Designing a minibinder for phosphatidylethanolamine-binding protein

Let's begin with a phenylalanine on a loop of our target, phosphatidylethanolamine-binding protein. Both helices of our 63-residue minibinder meet at this one residue. All the structures and binding outcomes we discuss come from a model, and none has been measured.

Here is the target: MKITSSAFLHNQEIPSKYTCDGKNINPPLEFWDIPKNTKTLALIVDDPDAPSKTWVHWVVYNIDPSEKNIPENTIPKGAVLGMTDFGKAGYGGPCPPNGVHRYFFKLYALDKELDSLENATKEGLEEITKKHILGQAELIGIYKRK

And here is the starting binder: NKEIEKVIKDYEKEQKELVKKYNNVLKNAKKMSPKEFKKQAGTVMGQMMEAQARADAKLRELL

Modelled complex:
Amino acid sequence: MKITSSAFLHNQEIPSKYTCDGKNINPPLEFWDIPKNTKTLALIVDDPDAPSKTWVHWVVYNIDPSEKNIPENTIPKGAVLGMTDFGKAGYGGPCPPNGVHRYFFKLYALDKELDSLENATKEGLEEITKKHILGQAELIGIYKRK
Amino acid sequence: NKEIEKVIKDYEKEQKELVKKYNNVLKNAKKMSPKEFKKQAGTVMGQMMEAQARADAKLRELL
């Protein structure tokens, strides 16, 4: 199981287009080798280099596993957005206040479809999915303000 | 616990105000120089992260 982007390589810089310094839209993502028994995918994007606590940038769940990618600036049909640390659903791009931060695009293959939860958080999703993970992968991008 | 609830409510109120400020900076990016935009966006993002860190620290003290 693997997640890639056509916009940046693993451990390389995220183009400013996908950050607060540009259009602030999600980058394109590609999914590979998804387990056969997968019912849905979940995607969590977060920054562990934020002071004290991880900052959540994007939460997406109930992604159809037949979807091989997420195009830039796109919500997959049928997928549900969860709450970010920006206090709203939807992608918030990298905007590190100082220094270089790492942004983890974490993909989870799940053996079930989740009920739509009002304002689902990363922590809430992790709790209800922890026994349902068939596979996981991550893509890491880095960013420093331009 | 009422002390925990107060910490959460105070954080949510502060963060809601900072998120509004952040979104306003993003909305007005074309009305300022790139240097001024970079400074303002980074400052507000830092304030949002600091607000979260303060709330987390207070909750840990109560546990």

That phenylalanine is target F86. The binder's first helix touches it with V19 and Y22, and the second with M45 and M48, which also reach target W55. Each candidate edits the best design so far, which we call the parent sequence.

1. We start with M45H, in the second helix, where methionine lies against target W55, F86 and C95. The candidate is predicted to bind far more weakly. The model cannot place it with confidence, so we have no new contacts to inspect. Probably a rigid, polar ring is a poor substitute for a flexible, greasy chain among these nonpolar neighbours.

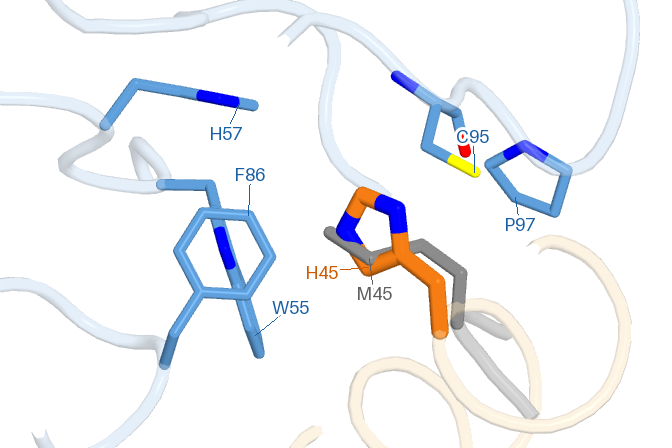
M45H is shown near target W55, F86 and C95, with the old side chain gray, the new one orange and target residues blue. These views use one predicted model apiece and draw its polar contacts as dashes; only those that persist from model to model count as bonds in the text.

2. Next comes Q52Y, further along that helix. The glutamine touches target K53 and W55 and hydrogen-bonds to D85. Predicted binding is improved, and this becomes the parent sequence. Tyrosine rests against target S52 and K53, without the bond to D85. A broad ring laid along this loop may be worth more than that polar link.

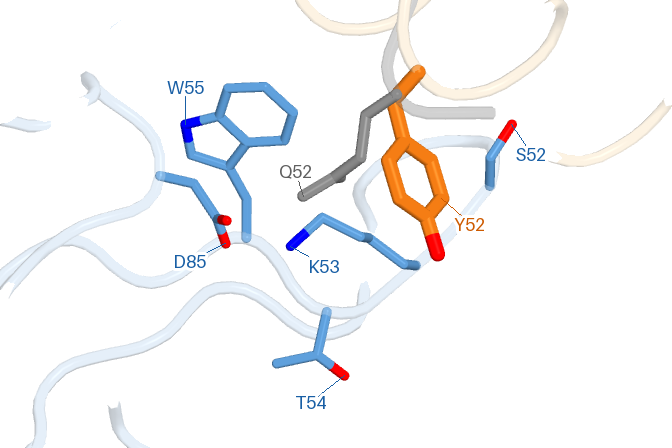
Q52Y is shown with target S52, K53, W55 and D85.

3. On the first helix, V19R replaces a valine that touches target F86. This candidate is predicted to bind more tightly, so we carry R19 forward. Arginine keeps the F86 contact, extends to target G87 and hydrogen-bonds to the backbone of D85. Its length plausibly lets it offer both a nonpolar stem and a hydrogen-bonding tip.

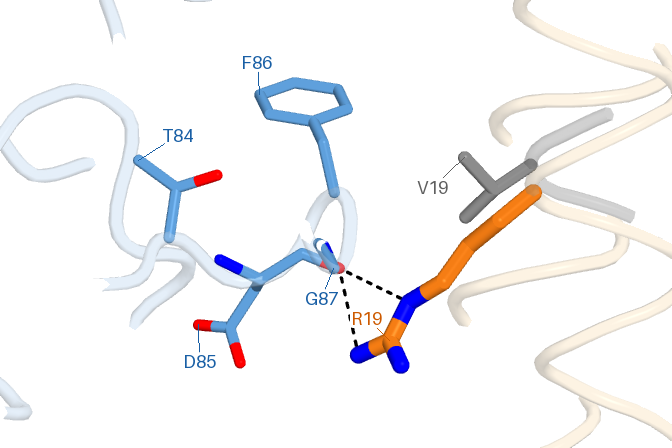
V19R appears beside target D85, F86 and G87.

4. Now take two edits, L26H and F37Q, one on each helix. Both original residues touch target C20. The pair is far inferior by the score. H26 only grazes target C20 and N24, and Q37 has no lasting partner, although binder N23 gains contact with target K88 and a hydrogen bond to the F86 backbone. Losing nonpolar cover around C20 is a likely cause, but we cannot divide the blame.

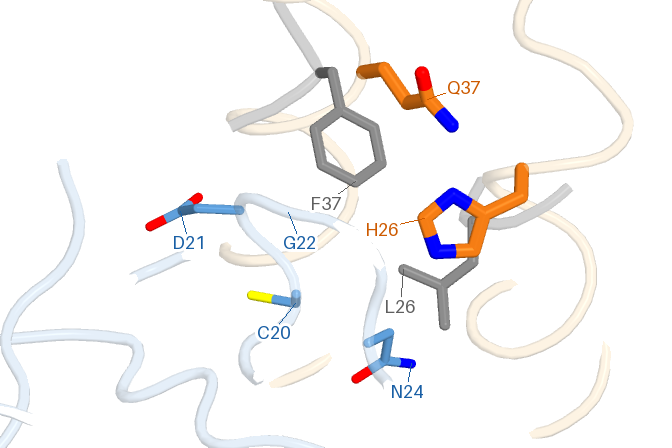
L26H and F37Q are drawn with target C20, D21 and N24.

5. K38E and Y52T come together on the second helix. The lysine touches target K146 and makes a backbone hydrogen bond to R145, while the tyrosine lies on target S52 and K53. Predicted binding is greatly reduced, and no reliable arrangement emerges. A negative charge near target D21 could be responsible, as could the loss of the ring, or both.

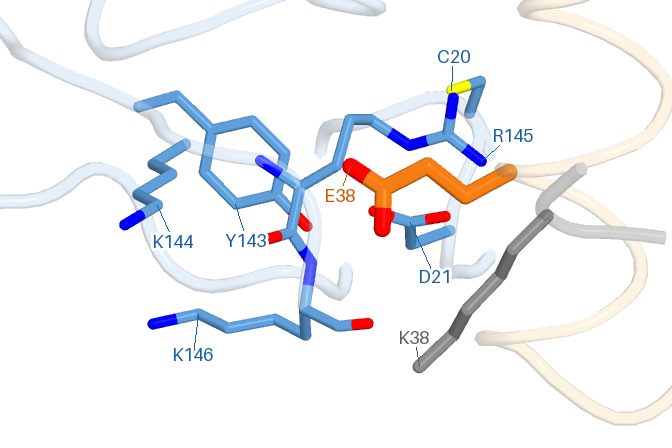
K38E is laid onto the parent sequence's pose, near target D21, R145 and K146.

6. What about E50L? This second-helix glutamate has no consistent contact with the target. The candidate is much less likely to bind, by the model. Leucine reaches target P97, and the binder shifts, picking up contacts with target K88, N24 and C20. Meanwhile binder R19 loses target D85 and F86, and binder Y22 loses target C95. The new nonpolar patch may draw the helices into a less favorable position.

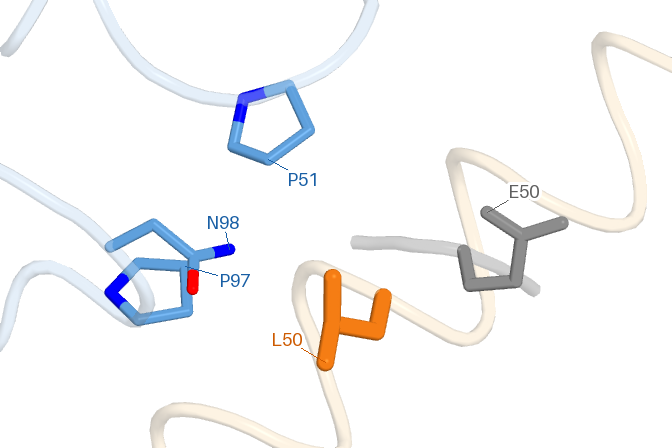
E50L is shown alongside target P51, P97 and N98.

7. L26K changes only the first-helix leucine that leans on target C20. Predicted binding is sharply reduced, and the binder's placement becomes uncertain. Lysine may be bringing a charge where the interface, or the binder's own fold, needs a nonpolar group. That reading also fits the earlier candidate containing histidine here.

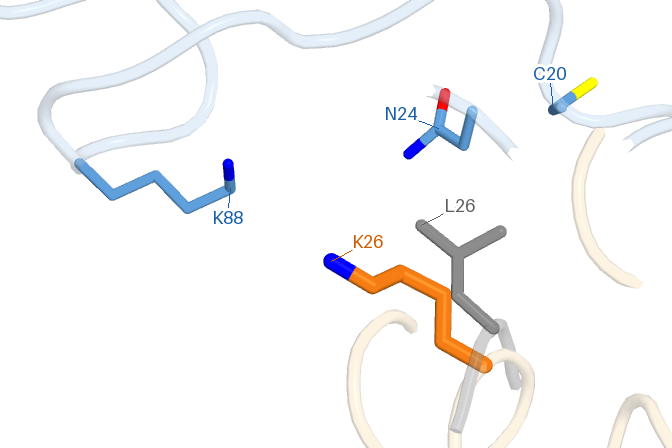
L26K is overlaid on the parent sequence's pose, with target C20, N24 and K88.

8. With M45A we return to the methionine among target W55, F86 and C95. This candidate is far inferior by the score, with no dependable docking. Alanine is nonpolar but short, and presumably leaves a gap. Taken with histidine, it suggests that this position needs reach as well as hydrophobic character.

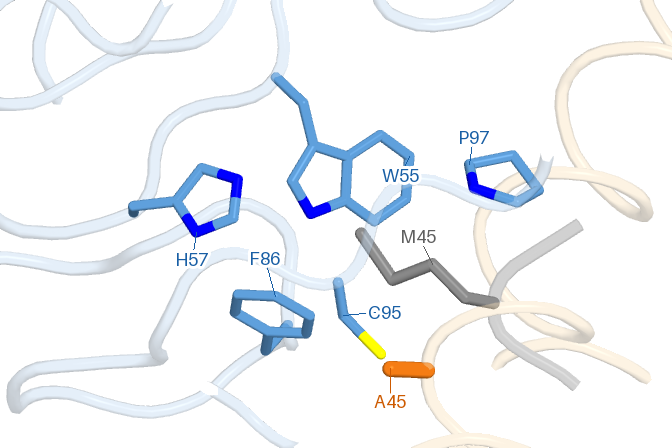
M45A appears among target W55, F86, C95 and P97.

9. Y22I exchanges the first-helix tyrosine that contacts target F86 and C95. The result is predicted to bind much more weakly, and the model settles on no convincing complex. Isoleucine is hydrophobic, but its compact, branched shape probably cannot reproduce the flat surface that a ring presents to F86.

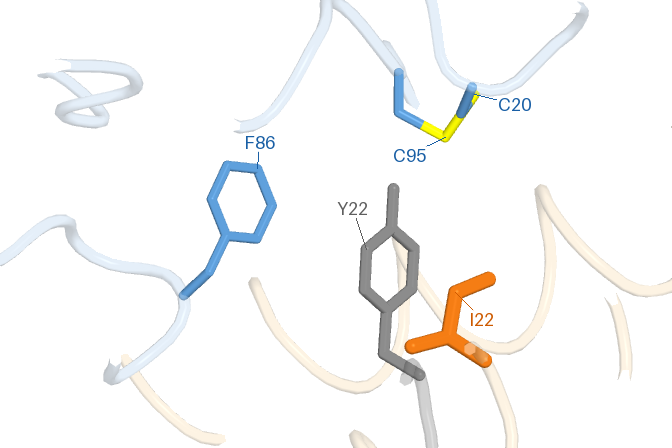
Y22I is drawn with target C20, F86 and C95.

10. Now consider Y52E, at the tyrosine resting on target S52 and K53. Predicted binding is greatly reduced. You might expect glutamate to pair with that lysine, but we get no trustworthy structure showing it. An opposite charge nearby apparently cannot make up for the ring's packing surface.

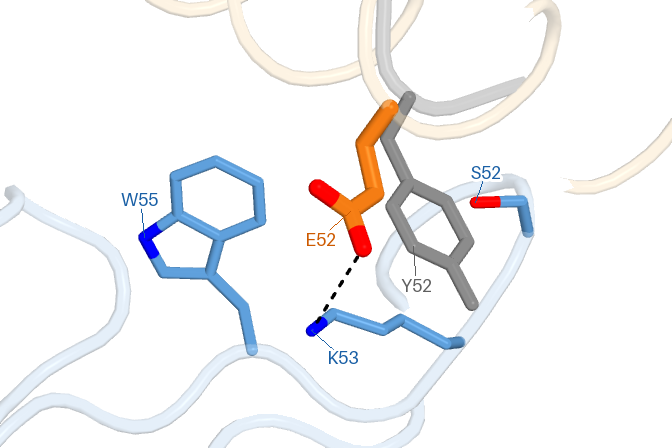
Y52E is shown next to target S52, K53 and W55.

11. Y52A trims the same tyrosine, the partner of target S52 and K53, down to a methyl group. By the model, this candidate is far less likely to bind. The binder moves, and alanine only brushes target K53 and W55. It seems that a side chain needs more bulk to hold this edge of the interface.

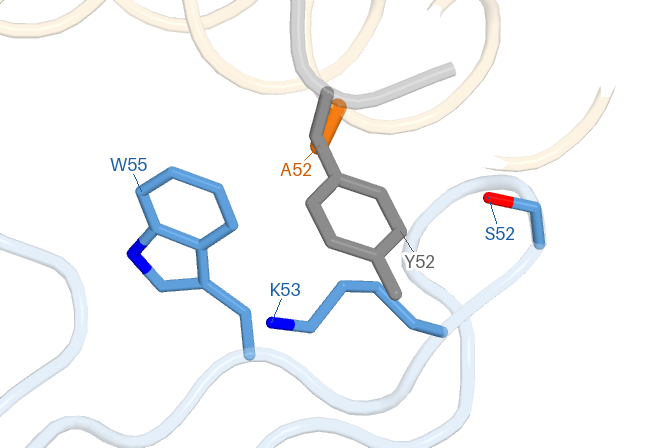
Y52A is pictured with target S52, K53 and W55.

12. Next door, A53S adds a hydroxyl to a binder alanine that makes only glancing contact with target S52. Predicted binding is steeply reduced, and the model cannot position the binder reliably. The contacts don't explain this. Serine favors helices less than alanine does, but that is only a possible reason.

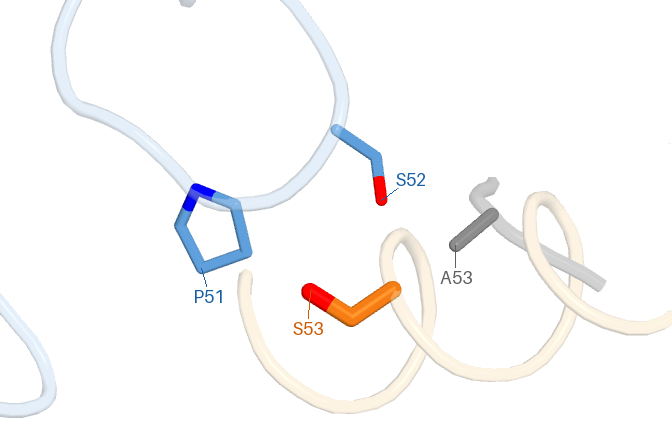
A53S appears near target P51 and S52.

13. N23Q and A41L edit one helix each. The asparagine just skims target K88, and the alanine skims target C95 and R145. This candidate is predicted to bind much more tightly, and both edits enter the parent sequence. Q23 now lies against target K88, and L41 against target C20 and N24. The binder shifts, bringing its Y22 and L26 onto K88 and moving its F37 from C20 to N24. Binder R19 gives up its hydrogen bond to target D85, and Y22 leaves target C95. The larger side chains probably fill out a loosely packed region, though neither can take the credit alone.

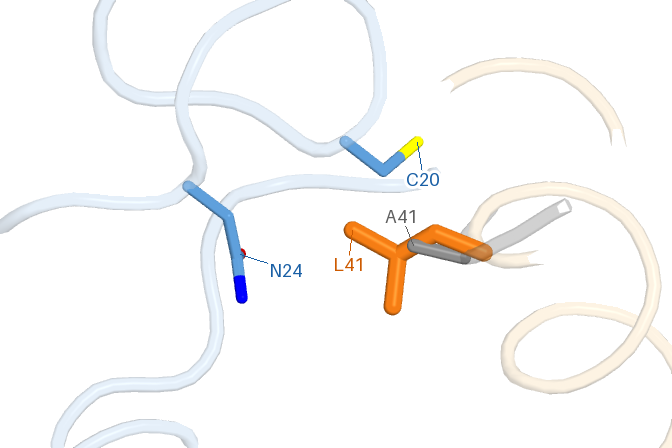
A41L is shown with target C20 and N24, the old binder laid onto the new pose.

14. F37L and G42D both sit on the second helix. The phenylalanine now touches target N24, and the glycine lightly meets target C20, C95 and R145. The candidate is far inferior by the score, and its binding geometry is unresolved. Aspartate may crowd a charge into a close approach, or leucine may fall short of the ring's reach; we cannot separate the two.

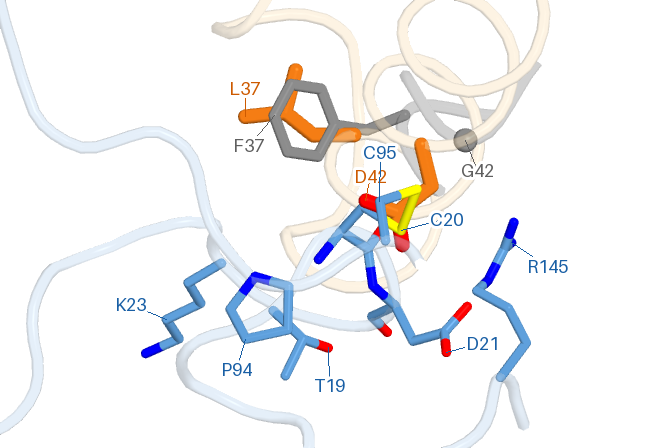
F37L and G42D are laid onto the parent sequence's pose, near target C20, D21, C95 and R145.

15. M45Y and Y52M make two residues trade places. The methionine currently touches target F86, G92 and C95, and the tyrosine touches target S52, K53 and W55. Predicted binding is greatly reduced. Yet Y45 hydrogen-bonds to target H57 and contacts F86, C95 and P97, while M52 meets target P51, K53 and W55. Polar links appear elsewhere, including a salt bridge from binder K38 to target D21, though binder M49 loses target C95 and binder D56 loses its hydrogen bond to target S52. These contacts don't readily explain so large a drop, and they remind us that new bonds need not improve a prediction.

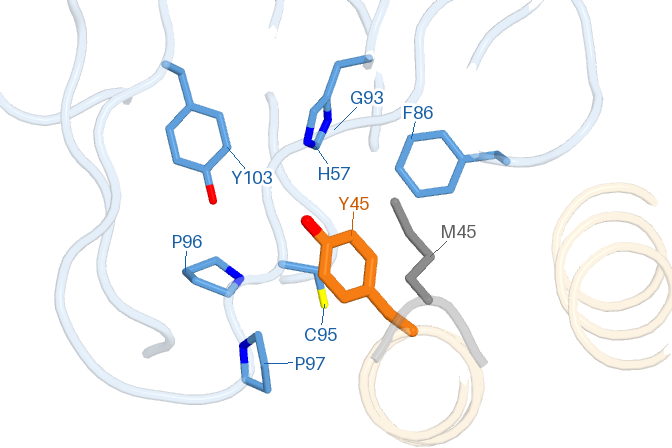
M45Y is drawn among target H57, F86, C95 and P97.

16. Y22F removes the hydroxyl from the first-helix tyrosine lying against target F86 and K88. The candidate is predicted to bind more weakly, so tyrosine stays. Phenylalanine keeps both partners, but binder R19 loses target F86 and binder F37 loses target N24. The hydroxyl may help set the binder's position, although we see no specific hydrogen bond from it to the target.

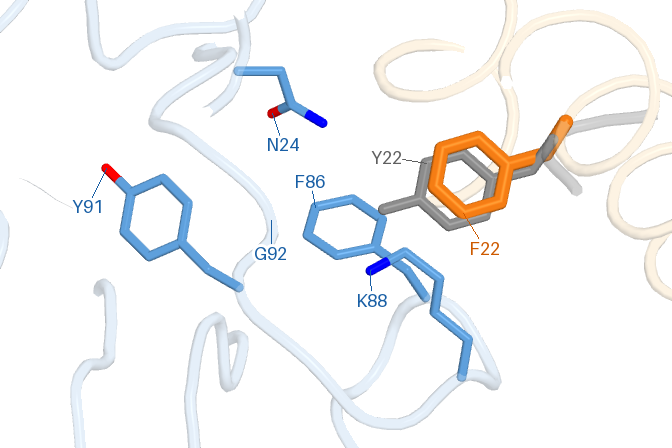
Y22F is shown with target N24, F86 and K88.

Our best design is therefore candidate 13, which carries V19R, N23Q, A41L and Q52Y. It is predicted to bind much more tightly than the starting binder, and the model is confident of its interface.

Here is its sequence: NKEIEKVIKDYEKEQKELRKKYQNVLKNAKKMSPKEFKKQLGTVMGQMMEAYARADAKLRELL

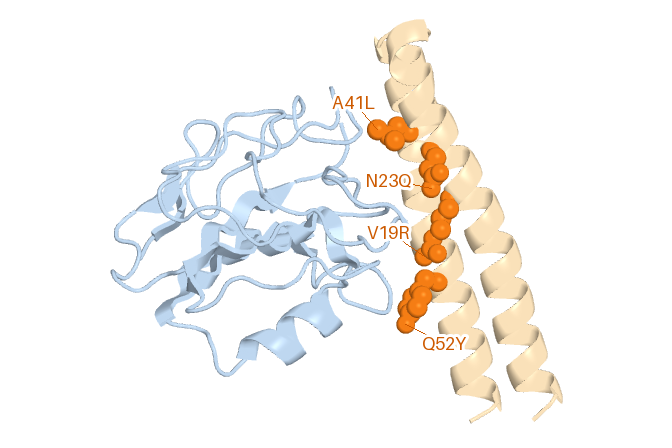
The whole final complex shows the target in pale blue and the binder in pale orange, with side chains that differ from the start as orange spheres.

So what does this target want? At the centre, the predictions favor long, flexible, nonpolar side chains: binder M45, M48 and M49 over target W55, F86 and C95, although only M45 is tested by edits. They favor tyrosine on either side, with binder Y22 against target F86 and K88, and binder Y52 against target S52, K53 and W55. Arginine is preferred to valine at binder position 19, beside target F86 and G87.

Further out, they favor binder Q23 and L41 as a pair, the first on target K88 and the second on target C20 and N24, with nonpolar binder L26 and F37 alongside. Binder K38 and D56 supply modelled hydrogen bonds at the edges, to the target's K146 backbone and to S52.

Within the binder, the predictions argue against histidine or alanine at 45, losing the ring at 22 or 52, and putting a charge at 26. They also counsel care where there is little direct contact, since E50L and A53S each greatly reduce predicted binding.